Tuning a minibinder against a Variovorax GAF domain protein

The target is a GAF domain-containing protein from an unclassified Variovorax, and the sequence used here may be just one domain of it: MSAHPTPEFEATFAAISERLRQRIGHRLLTVSRVLPHEPSVERIYSSQPEAYPIHGRKPRDTTEWTALMERGECFVANHPDHFGPHFSDLPAIVGQGLGAVINIPILDGRRMLGTLNLLDKAGAYGGPVLDACLAVRDQAKEGFFQHEQWIAQRPA

The site combines an exposed beta strand with a neighboring helix, which together offer a hydrophobic patch bordered by charged side chains. All structures and binding changes described here are computed predictions, not measurements.

The starting design is a 67-residue minibinder: MKKPDFQVLIDGVLFEVEFKKEGDEVKIKVKTNKPPTEEQEKRSKEWVEILLPAFVKGVKLNFFFFV

Backbone model:
Amino acid sequence: MSAHPTPEFEATFAAISERLRQRIGHRLLTVSRVLPHEPSVERIYSSQPEAYPIHGRKPRDTTEWTALMERGECFVANHPDHFGPHFSDLPAIVGQGLGAVINIPILDGRRMLGTLNLLDKAGAYGGPVLDACLAVRDQAKEGFFQHEQWIAQRPA
Amino acid sequence: MKKPDFQVLIDGVLFEVEFKKEGDEVKIKVKTNKPPTEEQEKRSKEWVEILLPAFVKGVKLNFFFFV
């Protein structure tokens, strides 16, 4: 039992996670923020923190991928051939059978704040799933602002 | 019902894309939920160009959101 209240941004992303789980399903939801001072992204929320820990960092590649996501365009993939090698190299998720992904960029104007990332079994996102994801974008944007406030208030 | 290999949402237009290998050719089937503008169609083709090697040639995609 925690002796401290849940940070506001964590509660916001937890509510988003549950809302999306109920409406379209997911086995894993993560939230990644773009670090504005270095070419990296940082995971700030995970529905499975044992397998995908908070504060995990990944270089922010300057590939065509970055340019497409920065346009605010959402992406869904359901084909298991794209995730087979990745899942075989990730033992923590092998038992979950992940093979489908949704990436939802969250922007403030032209600045990409980060992404919501949903994963499920192969084929789970073949139908019209994006309406539910779009419905949470404003709430997600608020979550990123709450996170920025939270890190600004922490002791150095 | 066949499921698309990927979908992208561009300014309210949903593009569902399927790659079909037929002999030595790859057919690209695209469905949209409404008529795209020329700009939206151009942007969807950029997604196709990036993803085609992964779907056809087995090149691993580096989704920076995937971990």

Its first strand pairs with the target through backbone hydrogen bonds from D5, Q7 and L9 to target N78, V76 and C74. Its helix lays W47, I50 and L51 over the patch around target W65, L68 and F75, while R43 and E46 form salt bridges with target E73 and R71, respectively. Substitutions are always in the binder, and each round builds on the running best.

Round 1. Swap in Q7->Y/W47->F/L51->F/N62->S and the design ends up a much weaker predicted binder. The pose shifts, with Y7 reaching target G126 and G127 and F51 reaching target H86, while position 62 makes no lasting contact. F47 lacks the indole NH and loses the hydrogen bond to target E73, along with packing on target W65 and M69. That is a plausible cost, though it is not isolated here.

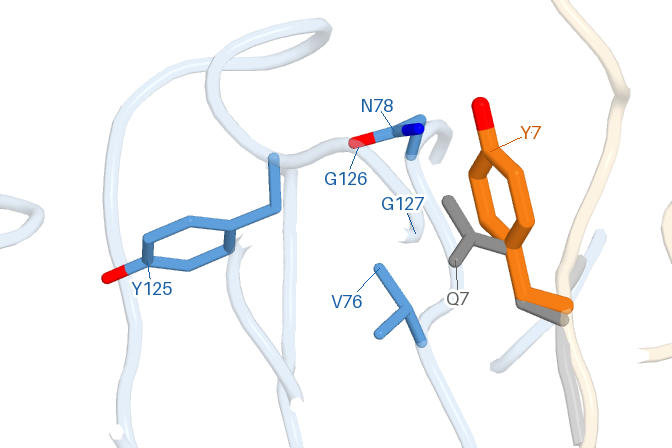
Q7->Y near target V76, Y125, G126 and G127, with the old side chain gray, the new one orange and target residues blue. Throughout, dashed lines are the polar contacts of just the one model drawn; some don't hold up in repeat predictions, and the text doesn't count them.

Round 2. Predicted binding with D5->H improves greatly, and H5 is carried forward. The binder repositions, trading this residue's backbone hydrogen bond with target N78 for one to target H82, against which H5 also packs. Binder Q7 loses some contacts in the move. A largely neutral ring may suit this loop better than a carboxylate does.

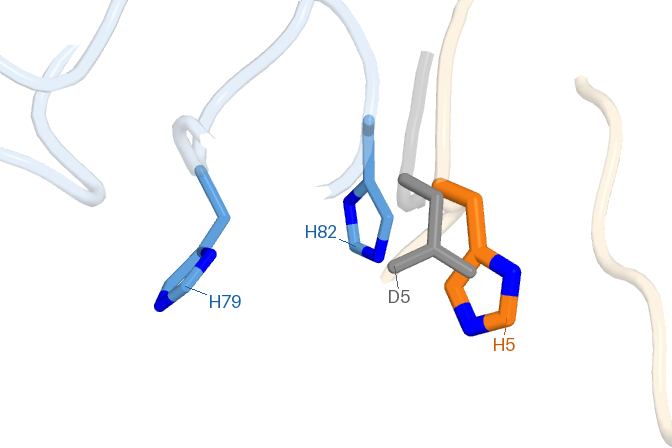
D5->H beside target H79 and H82.

Round 3. Owing to Q7->E/R43->F/L51->F, the modelled complex weakens sharply. E7 keeps the backbone pairing with target V76, and F51 adds target H86 in a shifted pose. F43 still lies against target R71 but cannot replace arginine's salt bridge to target E73. Losing that charge pair may matter, as may the extra bulk at position 51.

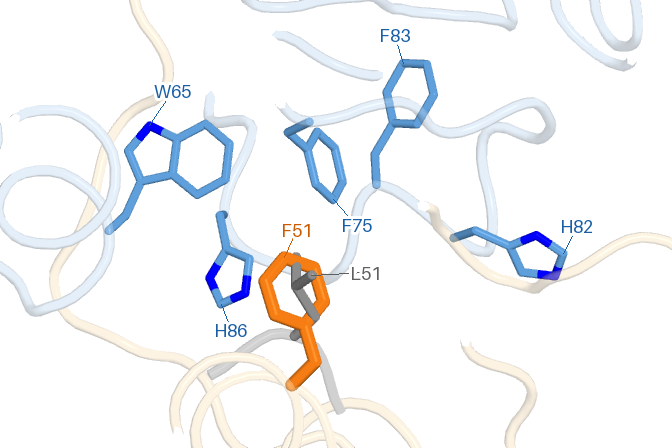
L51->F among target W65, F75, H82 and H86.

Round 4. Putting H5->L/L14->G/L51->I into the binder is predicted to weaken binding considerably. The contacts do not explain it: L5 meets target H82 as histidine did, and I51 keeps its partners while adding that same residue. Position 14 only grazes target L130, but glycine there could destabilize the binder's second strand.

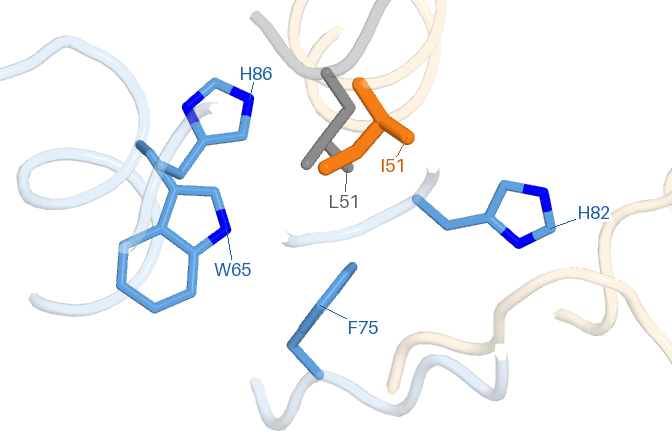
L51->I with target W65, F75, H82 and H86.

Round 5. If E46->F were made, predicted binding would probably be about the same, so E46 stays. The salt bridge to target R71 gives way to packing on target A67 and L68. As the pose adjusts, binder E39 picks up target R71, while H5, L9 and W47 each give up a contact. The gains and losses appear to cancel.

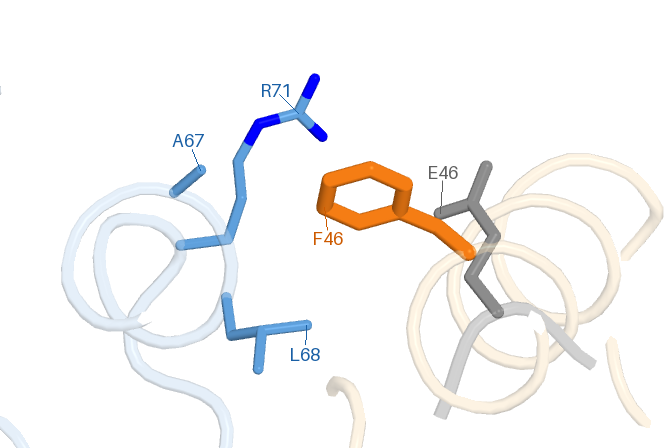
E46->F near target A67, L68 and R71.

Round 6. If Q7->Y/V8->M/L9->T/I50->V goes ahead, the running best is expected to remain by far the better binder. The variant cannot be placed reliably, so its contacts are unknown. Beforehand, L9 packs against target C74 and L134, and I50 against target E64, L68 and H86. Shortening both could loosen strand and helix together.

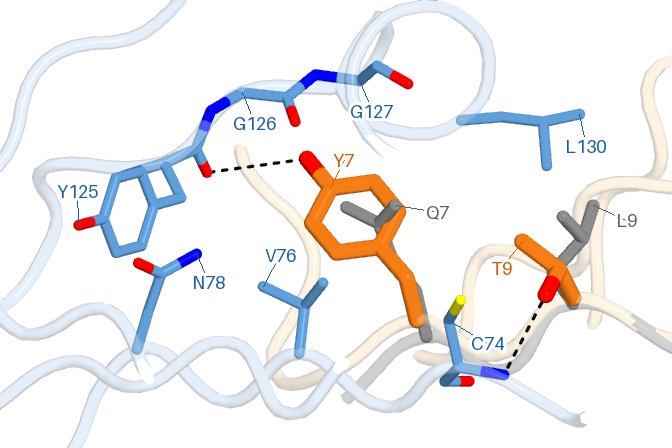
Q7->Y and L9->T with target C74, V76, Y125 and L130.

Round 7. Swap in W47->N and the design ends up a far weaker binder in the prediction. Asparagine still hydrogen bonds to target E73, adds a bond to target R71 and touches target L68, but the packing on target W65, M69 and F75 disappears. Binder E46 also loses its salt bridge. This single substitution suggests that polar bonds cannot make up for the indole's broad surface.

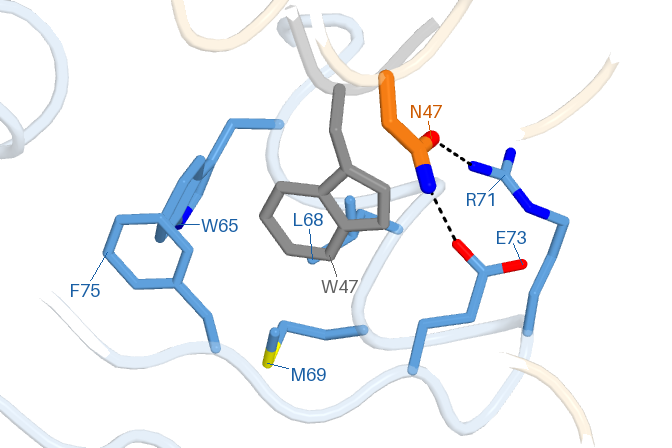
W47->N among target W65, L68, M69, R71, E73 and F75.

Round 8. Computed binding with H5->D/I28->V/W47->Y/V59->K worsens greatly. Y47 keeps the hydrogen bond to target E73 but loses target W65, M69 and F75, much as asparagine does. D5 retains contact with target H82 and regains target N78, yet it reverses a favorable substitution, so either change could contribute. Positions 28 and 59 have no stable target contact.

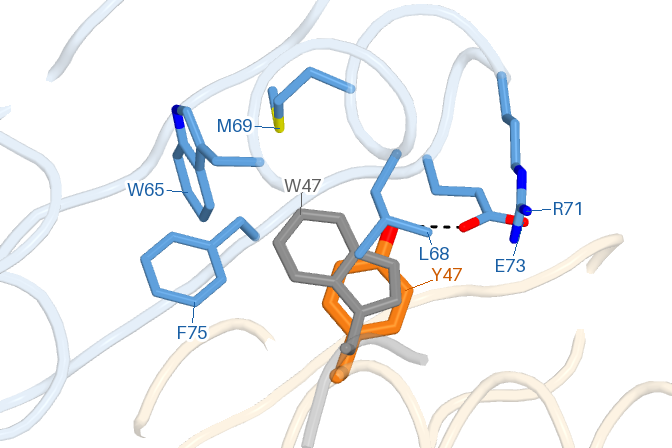
W47->Y with target W65, L68, M69, E73 and F75.

Round 9. Owing to H5->S/Q7->Y/W47->Q/I50->M, the complex is predicted to weaken severely, and no dependable binding arrangement emerges. The set removes both the histidine lying against target H82 and the tryptophan covering the hydrophobic patch. Smaller polar residues are probably poor replacements for those rings.

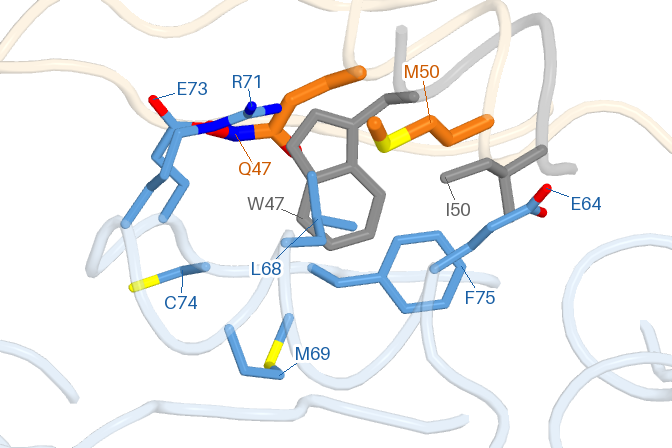
W47->Q and I50->M near target E64, L68, E73 and F75.

Round 10. Introducing E46->D/I50->F/L51->V strengthens predicted binding, and all three are carried forward. D46 preserves the salt bridge to target R71 with a shorter side chain. F50 keeps isoleucine's packing on target E64, L68 and H86 and adds target W65, although the backbone hydrogen bond to H86 goes. V51 leaves target W65, stays on target F75 and meets target H82, which binder F19 now touches too. A larger ring beside a smaller neighbor may fit the patch better, but the credit belongs to the set.

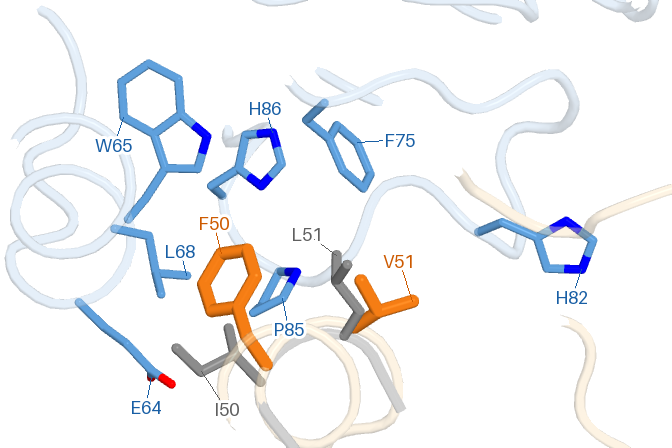
I50->F and L51->V among target E64, W65, L68, F75, H82 and H86.

Round 11. If K3->Y/I10->L/W47->F/F50->L were made, predicted binding would probably be badly compromised. The resulting pose is too uncertain to read. In the running best, K3 has no regular partner and I10 rests on target E73, while W47 and F50 cover much of the patch. Shrinking both aromatics seems the likeliest problem.

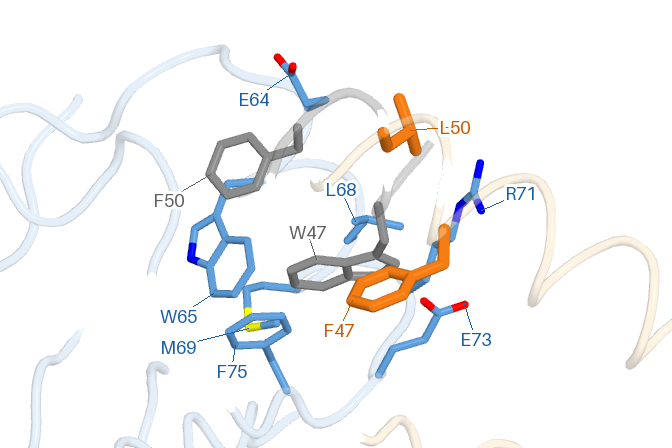
W47->F and F50->L with target W65, L68, M69, E73 and F75.

Round 12. If R43->W/W47->I/F50->T goes ahead, the running best is predicted to stay much the stronger binder. Again there is no trustworthy placement. Tryptophan cannot supply R43's salt bridge to target E73, and the beta-branched replacements at 47 and 50 offer less surface to target L68 and its neighbors. Both effects could contribute.

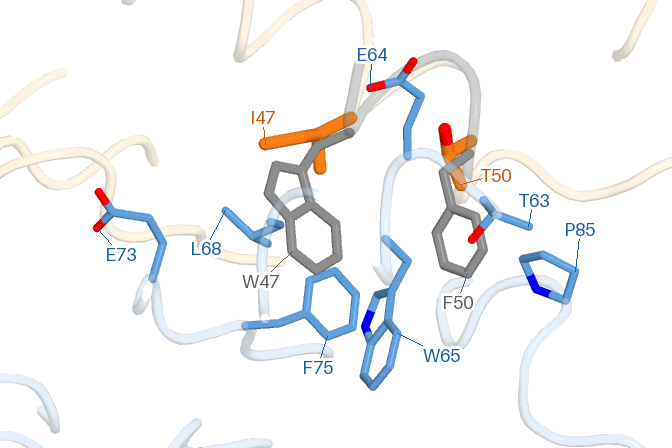
F50->T and W47->I near target E64, W65, L68, E73 and F75.

Round 13. Swap in F6->W/L9->V/F19->M/R43->E and the design is expected to end up a far weaker binder, with its position on the target unresolved. E43 puts a negative charge where arginine paired with target E73, so repulsion is plausible. The other substitutions reshape side chains that sat on target F75 and A77 (F6), C74 and L134 (L9), and H82 (F19).

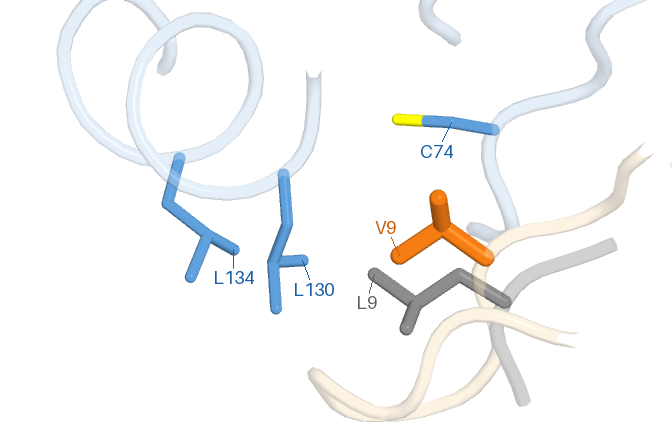
L9->V beside target C74, L130 and L134.

Round 14. Modelled binding with K60->P worsens markedly. The lysine sits in a loop with no persistent target contact, whereas proline packs against target H86. The pose shifts and other contacts appear, but binder F6 loses target A77, and binder F19 and V51 both lose target H82. Proline's constrained backbone may reshape the loop at the expense of packing elsewhere.

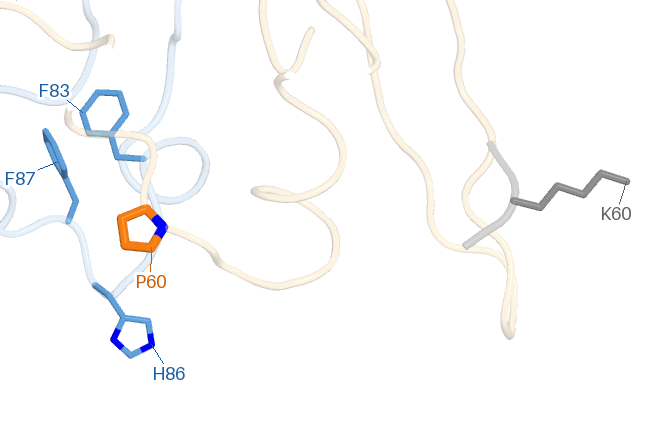
K60->P near target F83, H86 and F87, with the old binder laid onto the new pose.

Round 15. Owing to Q7->R/F19->Y/K42->R/F55->E, the predicted complex strengthens, and all four are carried forward. R7 keeps glutamine's pairing and packing with target V76 and adds hydrogen bonds to the backbone of target Y125 and G127, a job suited to a long donor side chain. Y19 keeps its ring on target H82 and adds a hydrogen bond there, while binder H5 loses its own. R42 comes close to the like-charged target R71, and position 55 stays out of regular contact. The new hydrogen bonds are a reasonable explanation, though no substitution is tested alone.

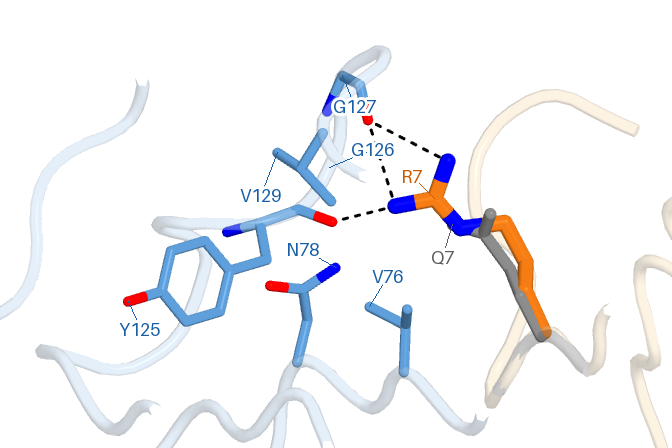
Q7->R with target V76, Y125, G126 and G127.

Round 16. Placing I10->Y/D46->R/F50->Y in the binder greatly weakens predicted binding and leaves no reliable pose. D46 had paired with target R71, so arginine could turn attraction into repulsion. The tyrosines also add bulk where I10 met target E73 and a hydroxyl where F50 lay on the patch.

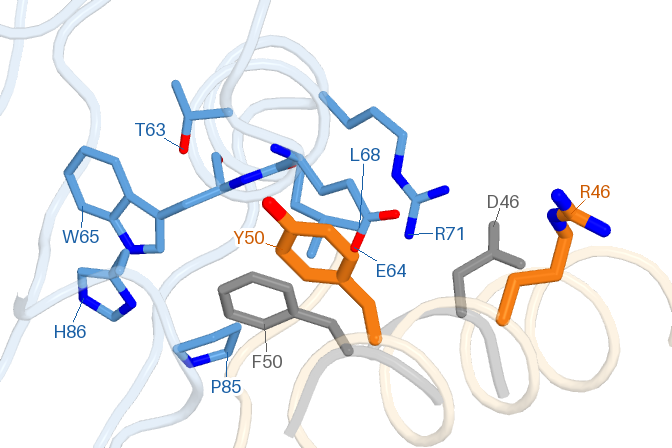
F50->Y and D46->R near target W65, L68, R71 and H86, with the variant laid onto the earlier design's pose.

Round 17. If F50->R were made, computed binding would probably be compromised, though less severely than in the previous round. Arginine still reaches target E64, W65, L68 and H86 but loses target P85. Binder Y19 also lets go of target H82, and binder L9 stops packing on target C74. A flexible, charged chain seems only a partial stand-in for the ring.

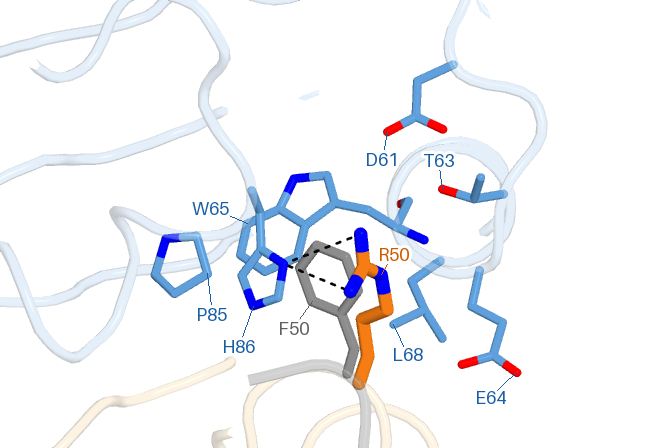
F50->R among target E64, W65, L68, P85 and H86.

Round 18. If F6->L/L9->Q/Y19->F/W47->D goes ahead, the running best is expected to be the better binder by a wide margin. The variant has no well-defined placement. D47 replaces the indole with a carboxylate near target E73, Q9 brings polarity to the contact with target C74 and L134, L6 drops the ring on target F75, and F19 lacks tyrosine's hydroxyl for target H82. Any of these could hurt.

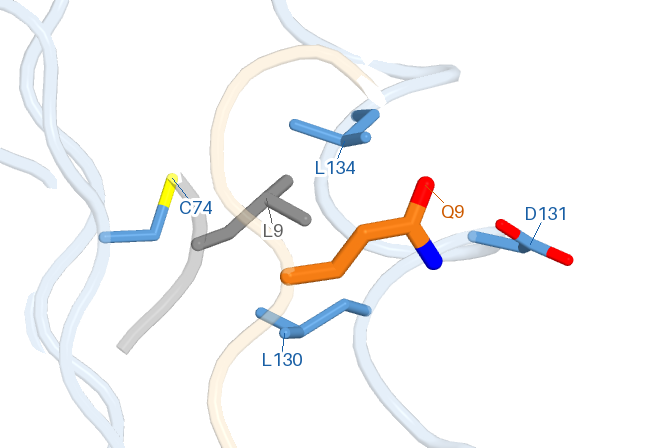
L9->Q beside target C74, L130 and L134, with the variant laid onto the earlier design's pose.

The best design overall comes from round 15 and carries D5->H/Q7->R/F19->Y/K42->R/E46->D/I50->F/L51->V/F55->E. Its interface is confidently modelled, and it is predicted to bind far better than the start.

Its sequence is: MKKPHFRVLIDGVLFEVEYKKEGDEVKIKVKTNKPPTEEQERRSKDWVEFVLPAEVKGVKLNFFFFV

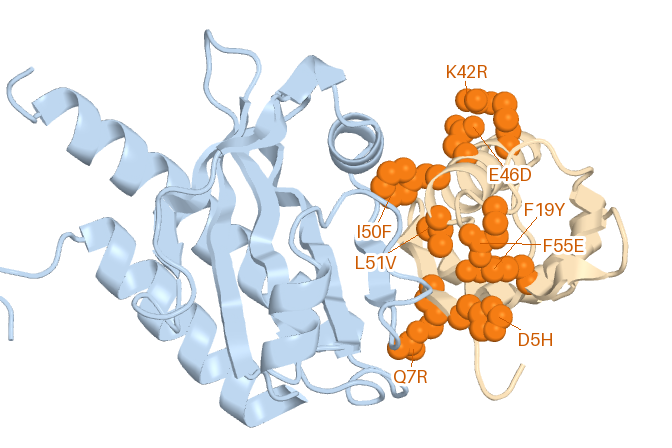
The whole final complex, with the target pale blue, the binder pale orange and side chains that differ from the start as orange spheres.

For this target, the predictions favor a binder strand paired with target C74 and V76, with hydrophobic F6 and L9 packing alongside. On the binder's helix they favor tryptophan at 47, which combines broad packing with a hydrogen bond to target E73, and phenylalanine at 50 over target W65 and L68. Those two choices, and histidine over aspartate at 5, have support from single substitutions. R7 reaching the target's loop backbone, and Y19 and a small V51 against target H82, are favored as parts of combinations.

At the charged rim, the favored design has arginine at 43 facing target E73 and an acid at 46 facing target R71, although phenylalanine at 46 is tolerated in an earlier design. The predictions argue against shrinking W47 or putting proline at 60 and, less directly, against reversing those rim charges, replacing L9 with something shorter or polar, or placing glycine in the second strand.